Substitutions in an Antibody Fv Against a TonB C-Terminal Domain-Containing Protein

The target is a TonB C-terminal domain-containing protein from Pacificimonas flava, and the binder is an antibody Fv made of a VH and a VL chain.

Target sequence: MLMVAPAVLAWAGPVKAAWRERAVSHIVSHQVMPRSAELRGVSCRTNLTITVDGNGLVTRYDVAPRCSSDILARATDDLMLTLPQFPPPPQRKGGTAVLPISWPPTG

Starting Fv: VH: QVQLVQSGSEVKKPGASVTVSCKASGYTFTERFIHWVRQAPGQGLEWIGWILPLSGVTNYGQKFEDRVSMTRETSISTAYMELRSLRSDDTAVYYCLTRSFRSEDYDVYWGQGTLVTVSS VL: DIQMTQSPSTLSASVGDRVTITCRASQTVNNFLAWYQQKPGKAPNILIYKASSLYNGVPARFSGGGSGTEFTLTISGLQPDDFATYYCQQDFNPPYTFGQGTKVEIK

Structure prediction before any mutation:
Amino acid sequence: MLMVAPAVLAWAGPVKAAWRERAVSHIVSHQVMPRSAELRGVSCRTNLTITVDGNGLVTRYDVAPRCSSDILARATDDLMLTLPQFPPPPQRKGGTAVLPISWPPTG
Amino acid sequence: QVQLVQSGSEVKKPGASVTVSCKASGYTFTERFIHWVRQAPGQGLEWIGWILPLSGVTNYGQKFEDRVSMTRETSISTAYMELRSLRSDDTAVYYCLTRSFRSEDYDVYWGQGTLVTVSS
Amino acid sequence: DIQMTQSPSTLSASVGDRVTITCRASQTVNNFLAWYQQKPGKAPNILIYKASSLYNGVPARFSGGGSGTEFTLTISGLQPDDFATYYCQQDFNPPYTFGQGTKVEIK
């Protein structure tokens, strides 16, 4: 029943793995593929590194590698500026997570 | 070119409240955190909390959670910090500062500071 | 809360000296560590971010090192403008605590 992904395992513990799965779902459910990117047929797979506090608020992020499409790179930044609070992390202990991001969203 | 300009110094009695304002210019106000930090005379720096102006979401240090409110008015690019139930050990210079949200674009700009004196 | 402990609290040095200030965290902050310089009556100025990255416009005589729980700020070839108080701050997990400061004084 455990998610098998290298980034999830790097965070350790089944409670942290479950939270990371909910976090990825949270991101996917708020992604909106830009119409201009759809028309151009561009895509991106990258990693979002976030720092969340004990309440589930993102306080810092990085995207690496940068999406080669400027449209999708901007879409990723716009998502982060508007993304609602995540579920609180376990024991309300904040930390850093690496989450996969795909454009178009997989879901 | 980024500039944070804070309101003037305040003298308050114990039990009162104070509000410090922080007007931002030279960047898109809604895209960066505003943090508040204080420094008592002759002492070190103490983080109070932050606000993300786009959403209005806040995060307060546990020490301040019951007494602080951080708000903003986006139409005039201004953040506010209210500290209630003042006591003499709240005497400090209060700073606002802005920080980028995306760590690859790391920038930090400080306001000039606002002295708040709490005395009988 | 993550406690940040600086040493020494005060140091006396001469122009041209190499000085090193140490900052220790009570738990890991990865590389989310910044160094600030503050002169009397002025707001702090950032010198170093992400433990070792020199902030734009800061002289190259400033350098940062370390990771995890042990960090250093080194000033190579101390200048008259460098007599000030220095603070480390972790920005890994709120509250984003500062060290108590290190005052660098003229010998």
């Amino acid at each position: 029943m455990l998610m098998v992904a290298p980034a999830v395992l790097a965070w350790a513990g089944p409670v942290k793995a479950a939270w990371r799965e909910r976090a990825v779902s949270h991101i996917v459910s708020h992604q909106v593929m830009p119409r201009s990117a759809e028309l151009r047929g561009v895509s991106c797979r990258t990693n979002l590194t976030i720092t969340v506090d004990g309440n589930g608020l993102v306080t810092r992020y990085d995207v690496a590698p940068r999406c080669s499409s400027d449209i999708l790179a901007r879409a990723t930044d716009d998502l982060m500026l508007t993304l609602p609070q995540f579920p609180p992390p376990p024991q309300r202990k904040g930390g850093t997570a690496v989450l996969p991001i795909s454009w178009p969203p997989t879901g | 070119q980024v500039q944070l300009v804070q309101s003037g110094s305040e003298v308050k009695k114990p039990g009162a409240s104070v509000t410090v304002s922080c007007k931002a210019s030279g960047y898109t106000f809604t895209e960066r955190f505003i943090h508040w930090v204080r420094q008592a005379p002759g002492q070190g720096l103490e983080w109070i909390g932050w606000i993300l102006p786009l959403s209005g979401v806040t995060n307060y240090g546990q020490k301040f959670e019951d007494r602080v409110s951080m708000t903003r008015e986006t139409s005039i690019s201004t953040a506010y910090m209210e500290l209630r139930s003042l006591r003499s050990d709240d005497t400090a210079v209060y700073y606002c500062l802005t920080r980028s949200f995306r760590s690859e674009d790391y920038d930090v700009y400080w306001g000039q500071g606002t002295l708040v004196t709490v005395s009988s | 809360d993550i406690q940040m402990t600086q040493s020494p609290s005060t140091l006396s040095a001469s122009v041209g000296d190499r000085v090193t200030i140490t900052c220790r965290a009570s738990q890991t902050v990865n590389n989310f560590l910044a160094w600030y310089q503050q002169k009397p009556g002025k707001a702090p100025n950032i010198l170093i971010y992400k433990a070792s990255s020199l902030y734009n416009g800061v002289p190259a005589r400033f350098s940062g090192g370390g990771s995890g729980t042990e960090f250093t700020l080194t000033i190579s070839g101390l200048q008259p403008d460098d007599f000030a108080t220095y603070y480390c701050q972790q920005d890994f997990n709120p509250p984003y605590t500062f060290g108590q400061g290190t005052k660098v004084e003229i010998k």

Everything below is computed, the structures and the verdicts alike: a structure prediction model's view of the interface decides whether a change counts as better or worse, and no laboratory assay has tested it. Residues are numbered sequentially along each chain as shown, not by an antibody numbering scheme.

The first candidate carries the substitution VH Phe101Thr, in CDR-H3. In the starting design, Phe101 lies against a broad patch of the target: Val58, Thr59, Arg60, Tyr61, Met80 and Leu81. Its backbone also hydrogen-bonds with the backbone of the target's Tyr61. On VH Phe101Thr: the change seems to hurt predicted binding, and by a large margin, so the starting design remains the running best. The model no longer places residue 101 with any confidence. Threonine is smaller and more polar than phenylalanine, and probably cannot cover so greasy a patch.

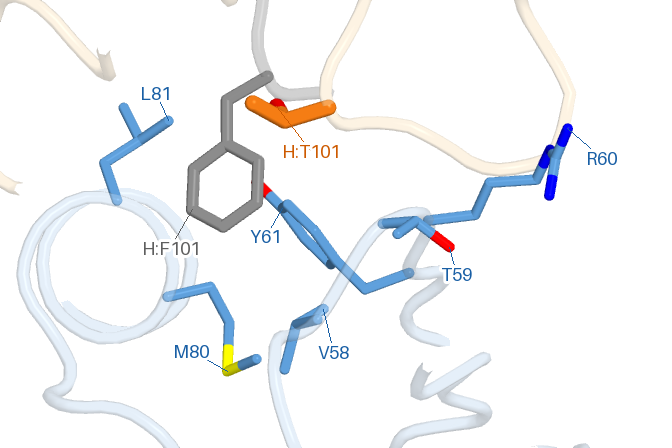
VH Phe101Thr with the target's Val58, Thr59, Arg60, Tyr61, Met80 and Leu81; the old side chain is gray, the new one orange and the target's residues blue. In every panel, a dashed line is a polar contact in that particular model; some don't hold up in repeat predictions, and the text doesn't count them.

The next candidate pairs VH Leu54Lys, in CDR-H2, with VL Asn93Asp, in CDR-L3. VH Leu54 rests on the target's Leu81. VL Asn93 touches the target's Gly94 and hydrogen-bonds to its backbone. With VH Leu54Lys/VL Asn93Asp in place, predicted binding to the target gets better, and both substitutions are carried forward. VH Lys54 now lies along Leu81 and Thr82, while the side chain of VL Asp93 hydrogen-bonds to the backbone of the target's Gly54. Lysine's long carbon chain may let it keep the greasy contact while its charge stays in water, though the pair was tested together and neither change can claim the gain.

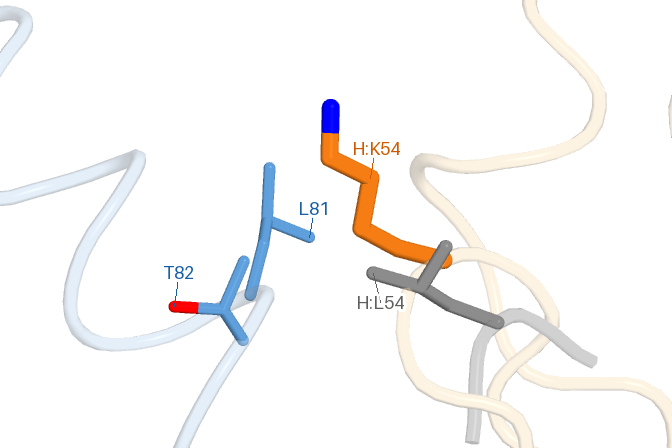
VH Leu54Lys beside the target's Leu81 and Thr82.

VH Phe101Ile returns to the CDR-H3 residue that covers the patch from Val58 to Tyr61, along with Met80 and Leu81. This time the replacement is greasy but has no ring. The substitution yields a binder that, compared to the running best, is predicted to grip the target about as firmly, so the running best keeps its phenylalanine. Ile101 holds the backbone hydrogen bond with the target's Tyr61 and still rests on that residue, though the rest of the patch is no longer clearly covered. Set beside the threonine result, this suggests that greasy bulk matters more here than aromaticity.

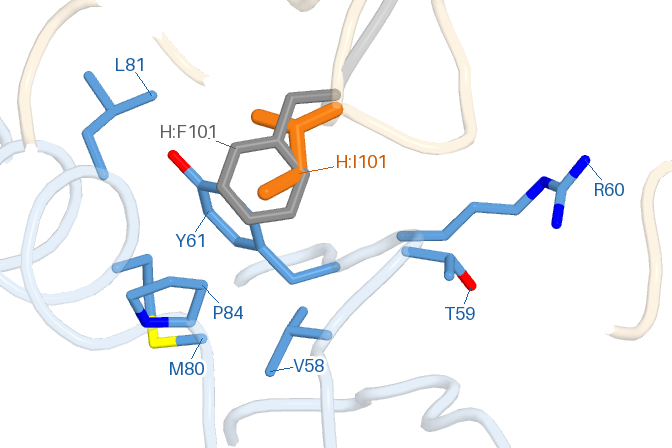
VH Phe101Ile near the target's Val58, Thr59, Arg60, Tyr61, Met80, Leu81 and Pro84.

Another candidate combines VH Glu31Val, in CDR-H1, with VH Arg102Phe, in CDR-H3. Glu31 makes only slight contact with the target's Leu81. Arg102 does more: it forms a salt bridge with the target's Asp77 and lies against Tyr61, although it also sits near the like-charged Arg66. Benchmarked against the running best, the VH Glu31Val/Arg102Phe variant ranks far lower for predicted binding and is dropped. Neither new side chain is placed reliably. Phenylalanine cannot pair with Asp77 as arginine does, which may explain much of the loss, but the two changes are not separated.

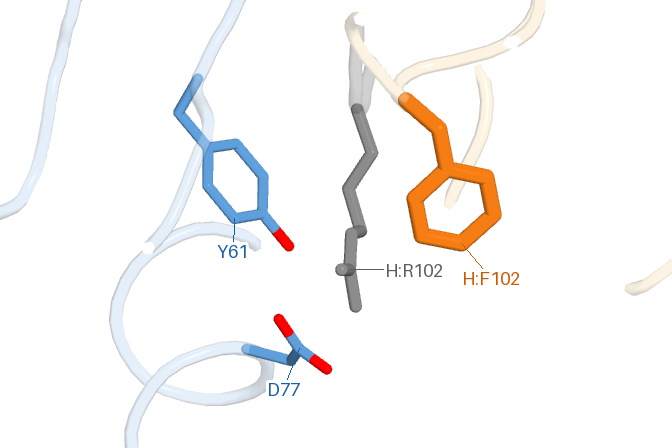
VH Arg102Phe, laid onto the earlier design's pose, with the target's Tyr61 and Asp77.

Two small serines on VH are replaced together in Ser55Arg/Ser100Arg. Ser55, in CDR-H2, sits against the target's Thr82, and Ser100, in CDR-H3, comes only lightly near Thr59. This double substitution seems to hurt predicted binding badly, and the running best stands. The model finds no dependable position for either arginine. Arginine is much longer than serine and carries a charge, so one or both may simply not fit where a small residue sat. Which of the two does the damage is not known.

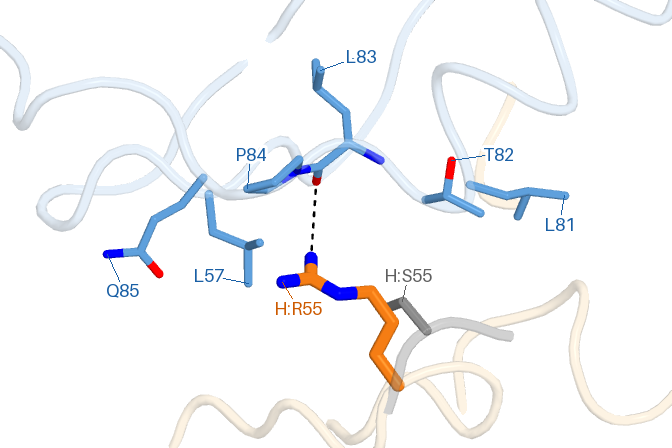
VH Ser55Arg with the target's Leu57, Leu81, Thr82, Leu83, Pro84 and Gln85.

VH Ser103Glu changes a CDR-H3 residue whose backbone hydrogen-bonds with the backbone of the target's Tyr61. The neighborhood includes the target's positively charged Arg60. Now, with VH Ser103Glu, predicted binding gets better, and the substitution joins the running best. Glu103 keeps the backbone bond to Tyr61 and adds a salt bridge with Arg60. The backbone of VL Asp91 also gains a hydrogen bond to Arg60, while VH Val57 and VL Phe32 lose contacts with the target's Pro84 and Thr51. The likeliest reason for the gain is the new pairing of opposite charges.

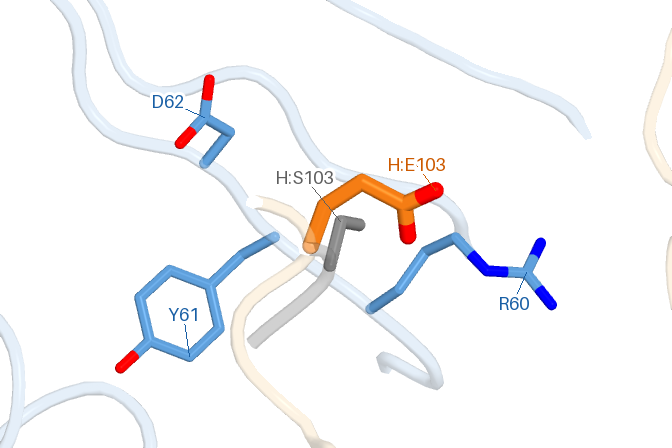
VH Ser103Glu with the target's Arg60, Tyr61 and Asp62.

On the light chain, VL Phe32Asn swaps an aromatic residue in CDR-L1 for a small polar one. Phe32 lies against the target's Arg60. The substitution yields a binder that, compared to the running best, is predicted to grip the target far less firmly, so Phe32 stays. Asn32 merely grazes the target's Thr51, and the VL Asp91 backbone bond to Arg60 disappears. A few VH contacts with Pro84 and Arg60 appear, but they do not make up the difference. Asparagine probably offers too little surface to replace a flat ring resting on arginine.

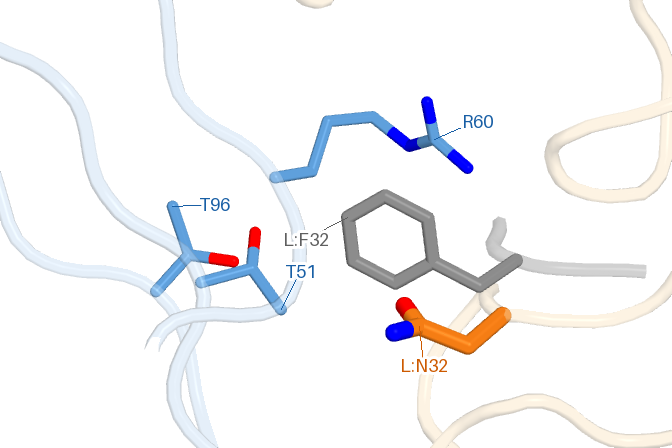
VL Phe32Asn near the target's Thr51, Arg60 and Thr96.

VH Trp50Leu trims a large aromatic residue in CDR-H2 to a smaller greasy one. Trp50 rests on the target's Leu57. Benchmarked against the running best, the VH Trp50Leu variant ranks far lower for predicted binding and is not kept. Leu50 has only a faint contact with Leu57, and the neighboring VH Asn59 loses its own contact with that residue. Leucine is just as greasy at heart, so the missing size of tryptophan is the more likely problem.

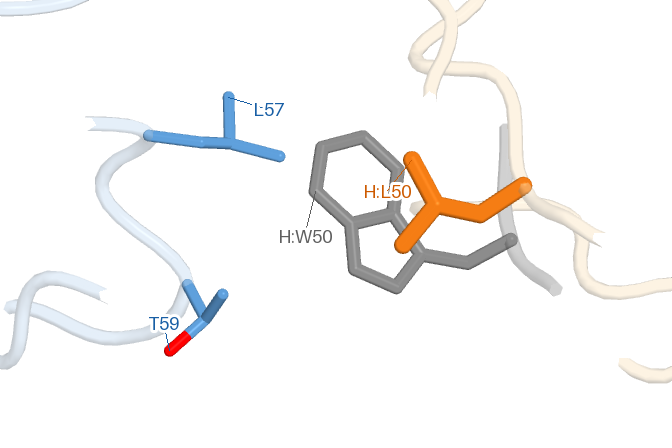
VH Trp50Leu with the target's Leu57 and Thr59.

VH Asn59Arg alters another CDR-H2 position. Asn59 hydrogen-bonds to the target's Asp53 and also lies against Leu57. Regarding VH Asn59Arg: it seems to hurt predicted binding, and the running best is unchanged. On paper the new residue looks attractive, since Arg59 forms a salt bridge with Asp53. Yet its contact with Leu57 is gone, and that loss may outweigh the added charge pairing.

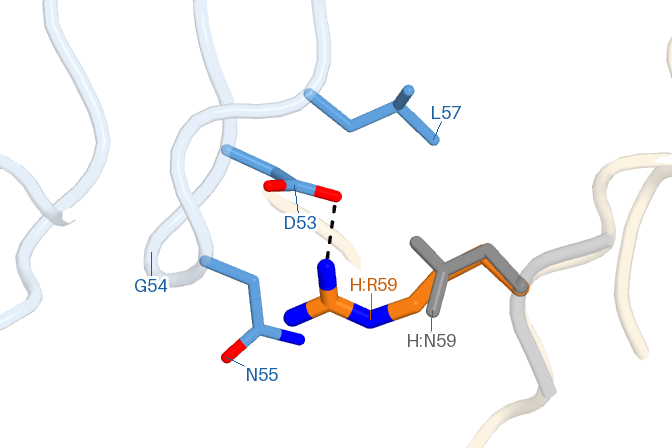
VH Asn59Arg with the target's Asp53, Gly54, Asn55 and Leu57.

VL Phe32Ile/Pro94Asp changes both CDR-L1 and CDR-L3. Phe32 is the ring lying on the target's Arg60, and Pro94 rests against the target's Asp53. With this pair, predicted binding gets much worse, and neither change is retained. The model cannot settle either new residue against the target. Asp94 would bring a negative charge toward the negative Asp53, and Ile32 lacks the ring that covered Arg60. Either could be to blame, and this candidate cannot say which.

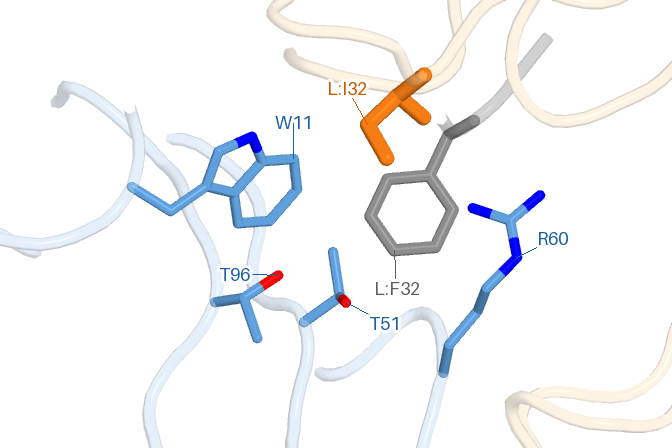
VL Phe32Ile near the target's Trp11, Thr51, Arg60 and Thr96.

VH Leu52Ile is a very conservative change in CDR-H2, exchanging one greasy side chain for another of the same size but a different branching pattern. Leu52 sits on the target's Leu81. The substitution yields a binder that, compared to the running best, is predicted to grip the target much less firmly, so leucine remains. Ile52 has no reliably modelled position. The contacts do not explain so large a drop; the difference in side-chain shape is the only obvious suspect.

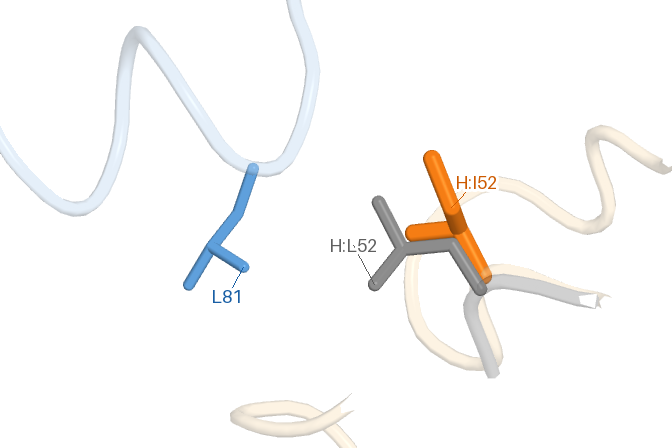
VH Leu52Ile beside the target's Leu81.

VH Asn59Val comes back to the residue that bonds to the target's Asp53 and touches Leu57, now with a greasy side chain. Benchmarked against the running best, the VH Asn59Val variant ranks lower for predicted binding, and Asn59 is kept. Val59 still rests on Leu57 but has no way to hydrogen-bond with Asp53 through its side chain. Arginine kept the Asp53 side of the contact and valine the Leu57 side, so asparagine may be favored because it serves both.

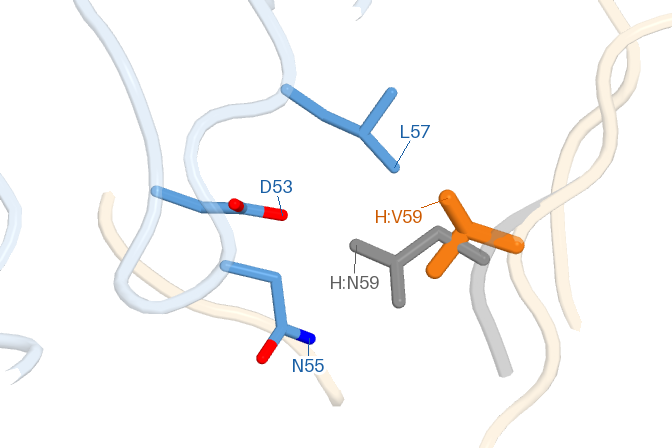
VH Asn59Val with the target's Asp53, Asn55 and Leu57.

VH Arg99Pro removes a positive charge near the start of CDR-H3. Arg99 sits close to the target's Arg60, a pairing of like charges that looks unhelpful. As for VH Arg99Pro, it seems to hurt predicted binding severely, and Arg99 stays in the running best. Pro99 is not placed with confidence. Relieving the repulsion evidently does not pay off in the model. Proline restricts the backbone, so it may upset the loop that carries Phe101, Arg102 and Glu103.

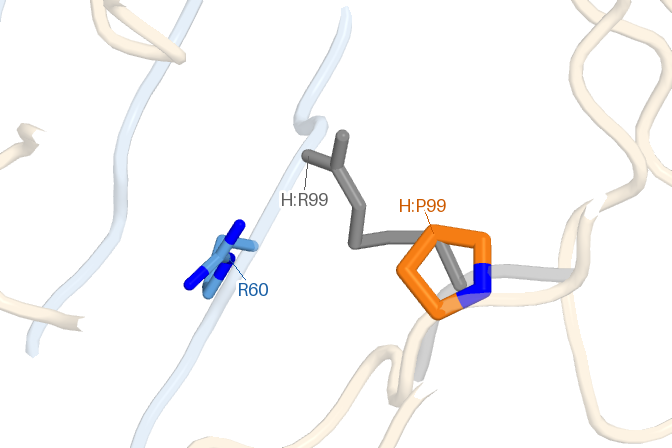
VH Arg99Pro near the target's Arg60.

VH Leu52Phe/Asn59Ser changes two CDR-H2 residues at once. Leu52 rests on the target's Leu81, while Asn59 bonds to Asp53 and touches Leu57. With both replaced, predicted binding gets far worse, and the running best holds. Phe52 has only a marginal contact with Leu81, and Ser59 makes no lasting contact with the target. Phenylalanine may be too bulky for the place leucine fills, and serine may be too short to reach what asparagine reached, but the two effects are tangled together.

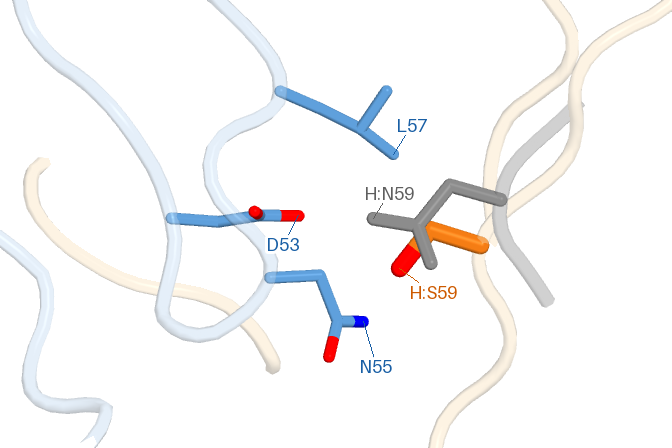
VH Asn59Ser with the target's Asp53, Asn55 and Leu57.

VH Glu103Ser/VL Asp93Asn puts the starting residues back at two positions. In the running best, VH Glu103 has its salt bridge with the target's Arg60 and its backbone bond with Tyr61, and the side chain of VL Asp93 bonds to the backbone of Gly54. The double substitution yields a binder that, compared to the running best, is predicted to grip the target less firmly, so both acidic residues stay. Ser103 touches Arg60 and keeps the backbone bond, while Asn93 has only loose contacts around Gly54. The whole pose shifts, and VH Arg102 picks up a salt bridge with the target's Asp62. Losing the negative charge opposite Arg60 is a plausible cause.

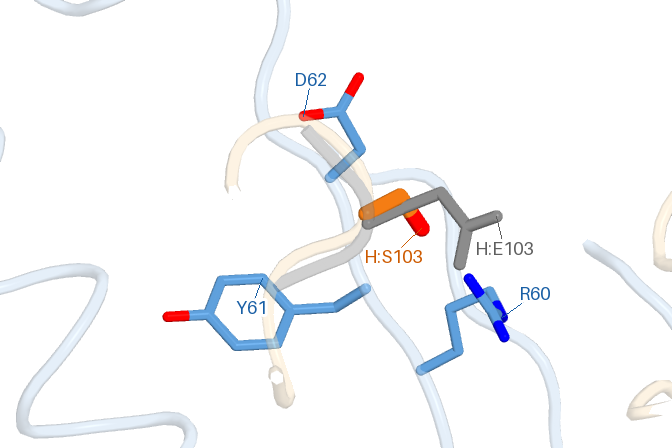
VH Glu103Ser with the target's Arg60, Tyr61 and Asp62.

VH Glu104Tyr/VL Asp93Gly touches both chains. VH Glu104, in CDR-H3, sits near the target's Asp62, negative beside negative, and VL Asp93 holds its bond to the backbone of Gly54. Benchmarked against the running best, the VH Glu104Tyr/VL Asp93Gly variant ranks far lower for predicted binding and is set aside. Neither new residue gets a trustworthy placement. Glycine has no side chain with which to replace the bond to Gly54, and tyrosine may be too bulky beside Asp62, but their shares cannot be divided.

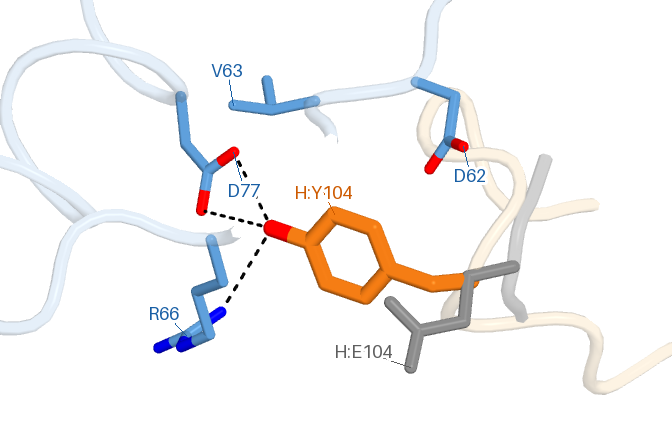
VH Glu104Tyr near the target's Asp62, Val63, Arg66 and Asp77.

VL Phe92Leu shortens a greasy residue in CDR-L3. Phe92 lies against the target's Gly95. The VL Phe92Leu substitution seems to help predicted binding, and it is carried forward. Leu92 rests on Gly94 instead. Around it, VL Gln27 and the backbone of VL Thr28 gain hydrogen bonds to the target's Lys93, and VL Phe32 touches Thr51, though the VL Asp91 backbone bond to Arg60 is lost. The smaller side chain may let the light chain settle better against this stretch.

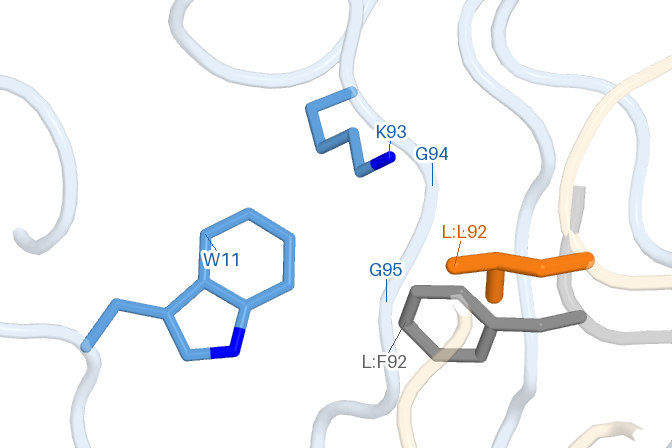
VL Phe92Leu with the target's Trp11, Lys93, Gly94 and Gly95.

VH Glu104Ser replaces the acidic CDR-H3 residue that sits near the target's Asp62, this time with something small and neutral. With VH Glu104Ser, predicted binding stays about where it was, and the running best keeps Glu104. Ser104 has only a slight contact with Asp62. Removing the like charge brings no clear benefit, perhaps because neither side chain does much for the interface.

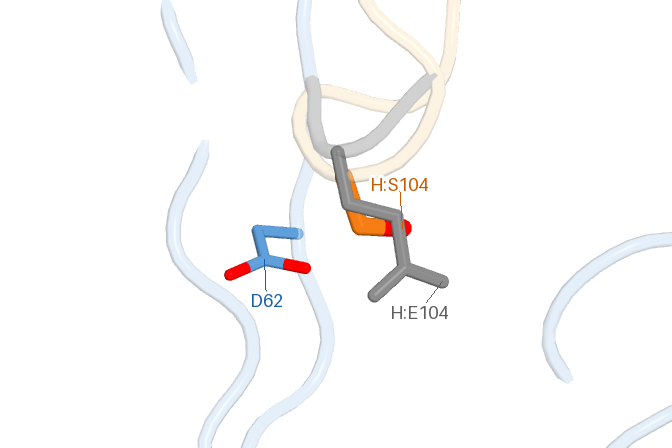
VH Glu104Ser beside the target's Asp62.

The best design overall therefore carries VH Leu54Lys, VH Ser103Glu, VL Asn93Asp and VL Phe92Leu, and it is predicted to bind far better than the starting Fv.

Final Fv: VH: QVQLVQSGSEVKKPGASVTVSCKASGYTFTERFIHWVRQAPGQGLEWIGWILPKSGVTNYGQKFEDRVSMTRETSISTAYMELRSLRSDDTAVYYCLTRSFREEDYDVYWGQGTLVTVSS VL: DIQMTQSPSTLSASVGDRVTITCRASQTVNNFLAWYQQKPGKAPNILIYKASSLYNGVPARFSGGGSGTEFTLTISGLQPDDFATYYCQQDLDPPYTFGQGTKVEIK

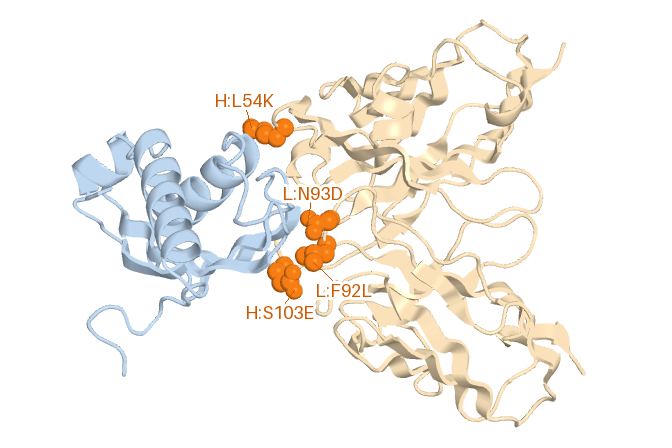
The whole final complex, with the target in pale blue, the binder in pale orange, and the side chains that differ from the start as orange spheres.

What does this target want from a binder? The predictions favor a greasy core on VH. Position 101 needs a large hydrophobic side chain over the target's Tyr61 and its neighbors: phenylalanine and isoleucine do about equally well, and threonine fails. Position 50 favors tryptophan over leucine against Leu57. Position 52 favors leucine against Leu81; even isoleucine is predicted to do badly there.

Charge should be matched to the target's own. An acidic residue at VH 103 suits Arg60, and VH Arg102 pairs with Asp77, though its replacement was only tried alongside another change. VH Asn59 is better left alone, since arginine and valine both lower the prediction. VH 104 tolerates serine, but a bulky tyrosine there is suspect.

On VL, position 32 favors an aromatic ring on Arg60, and position 92 favors leucine over phenylalanine near Gly94. Aspartate at VL 93 and lysine at VH 54 appear in the best design, but their separate contributions were never isolated.

Things to avoid are proline at VH 99 and, with less certainty, long charged side chains in place of VH Ser55 and Ser100, or an acidic residue at VL 94 facing Asp53. A new salt bridge is no guarantee either: the one that arginine makes at VH 59 comes with a weaker predicted grip.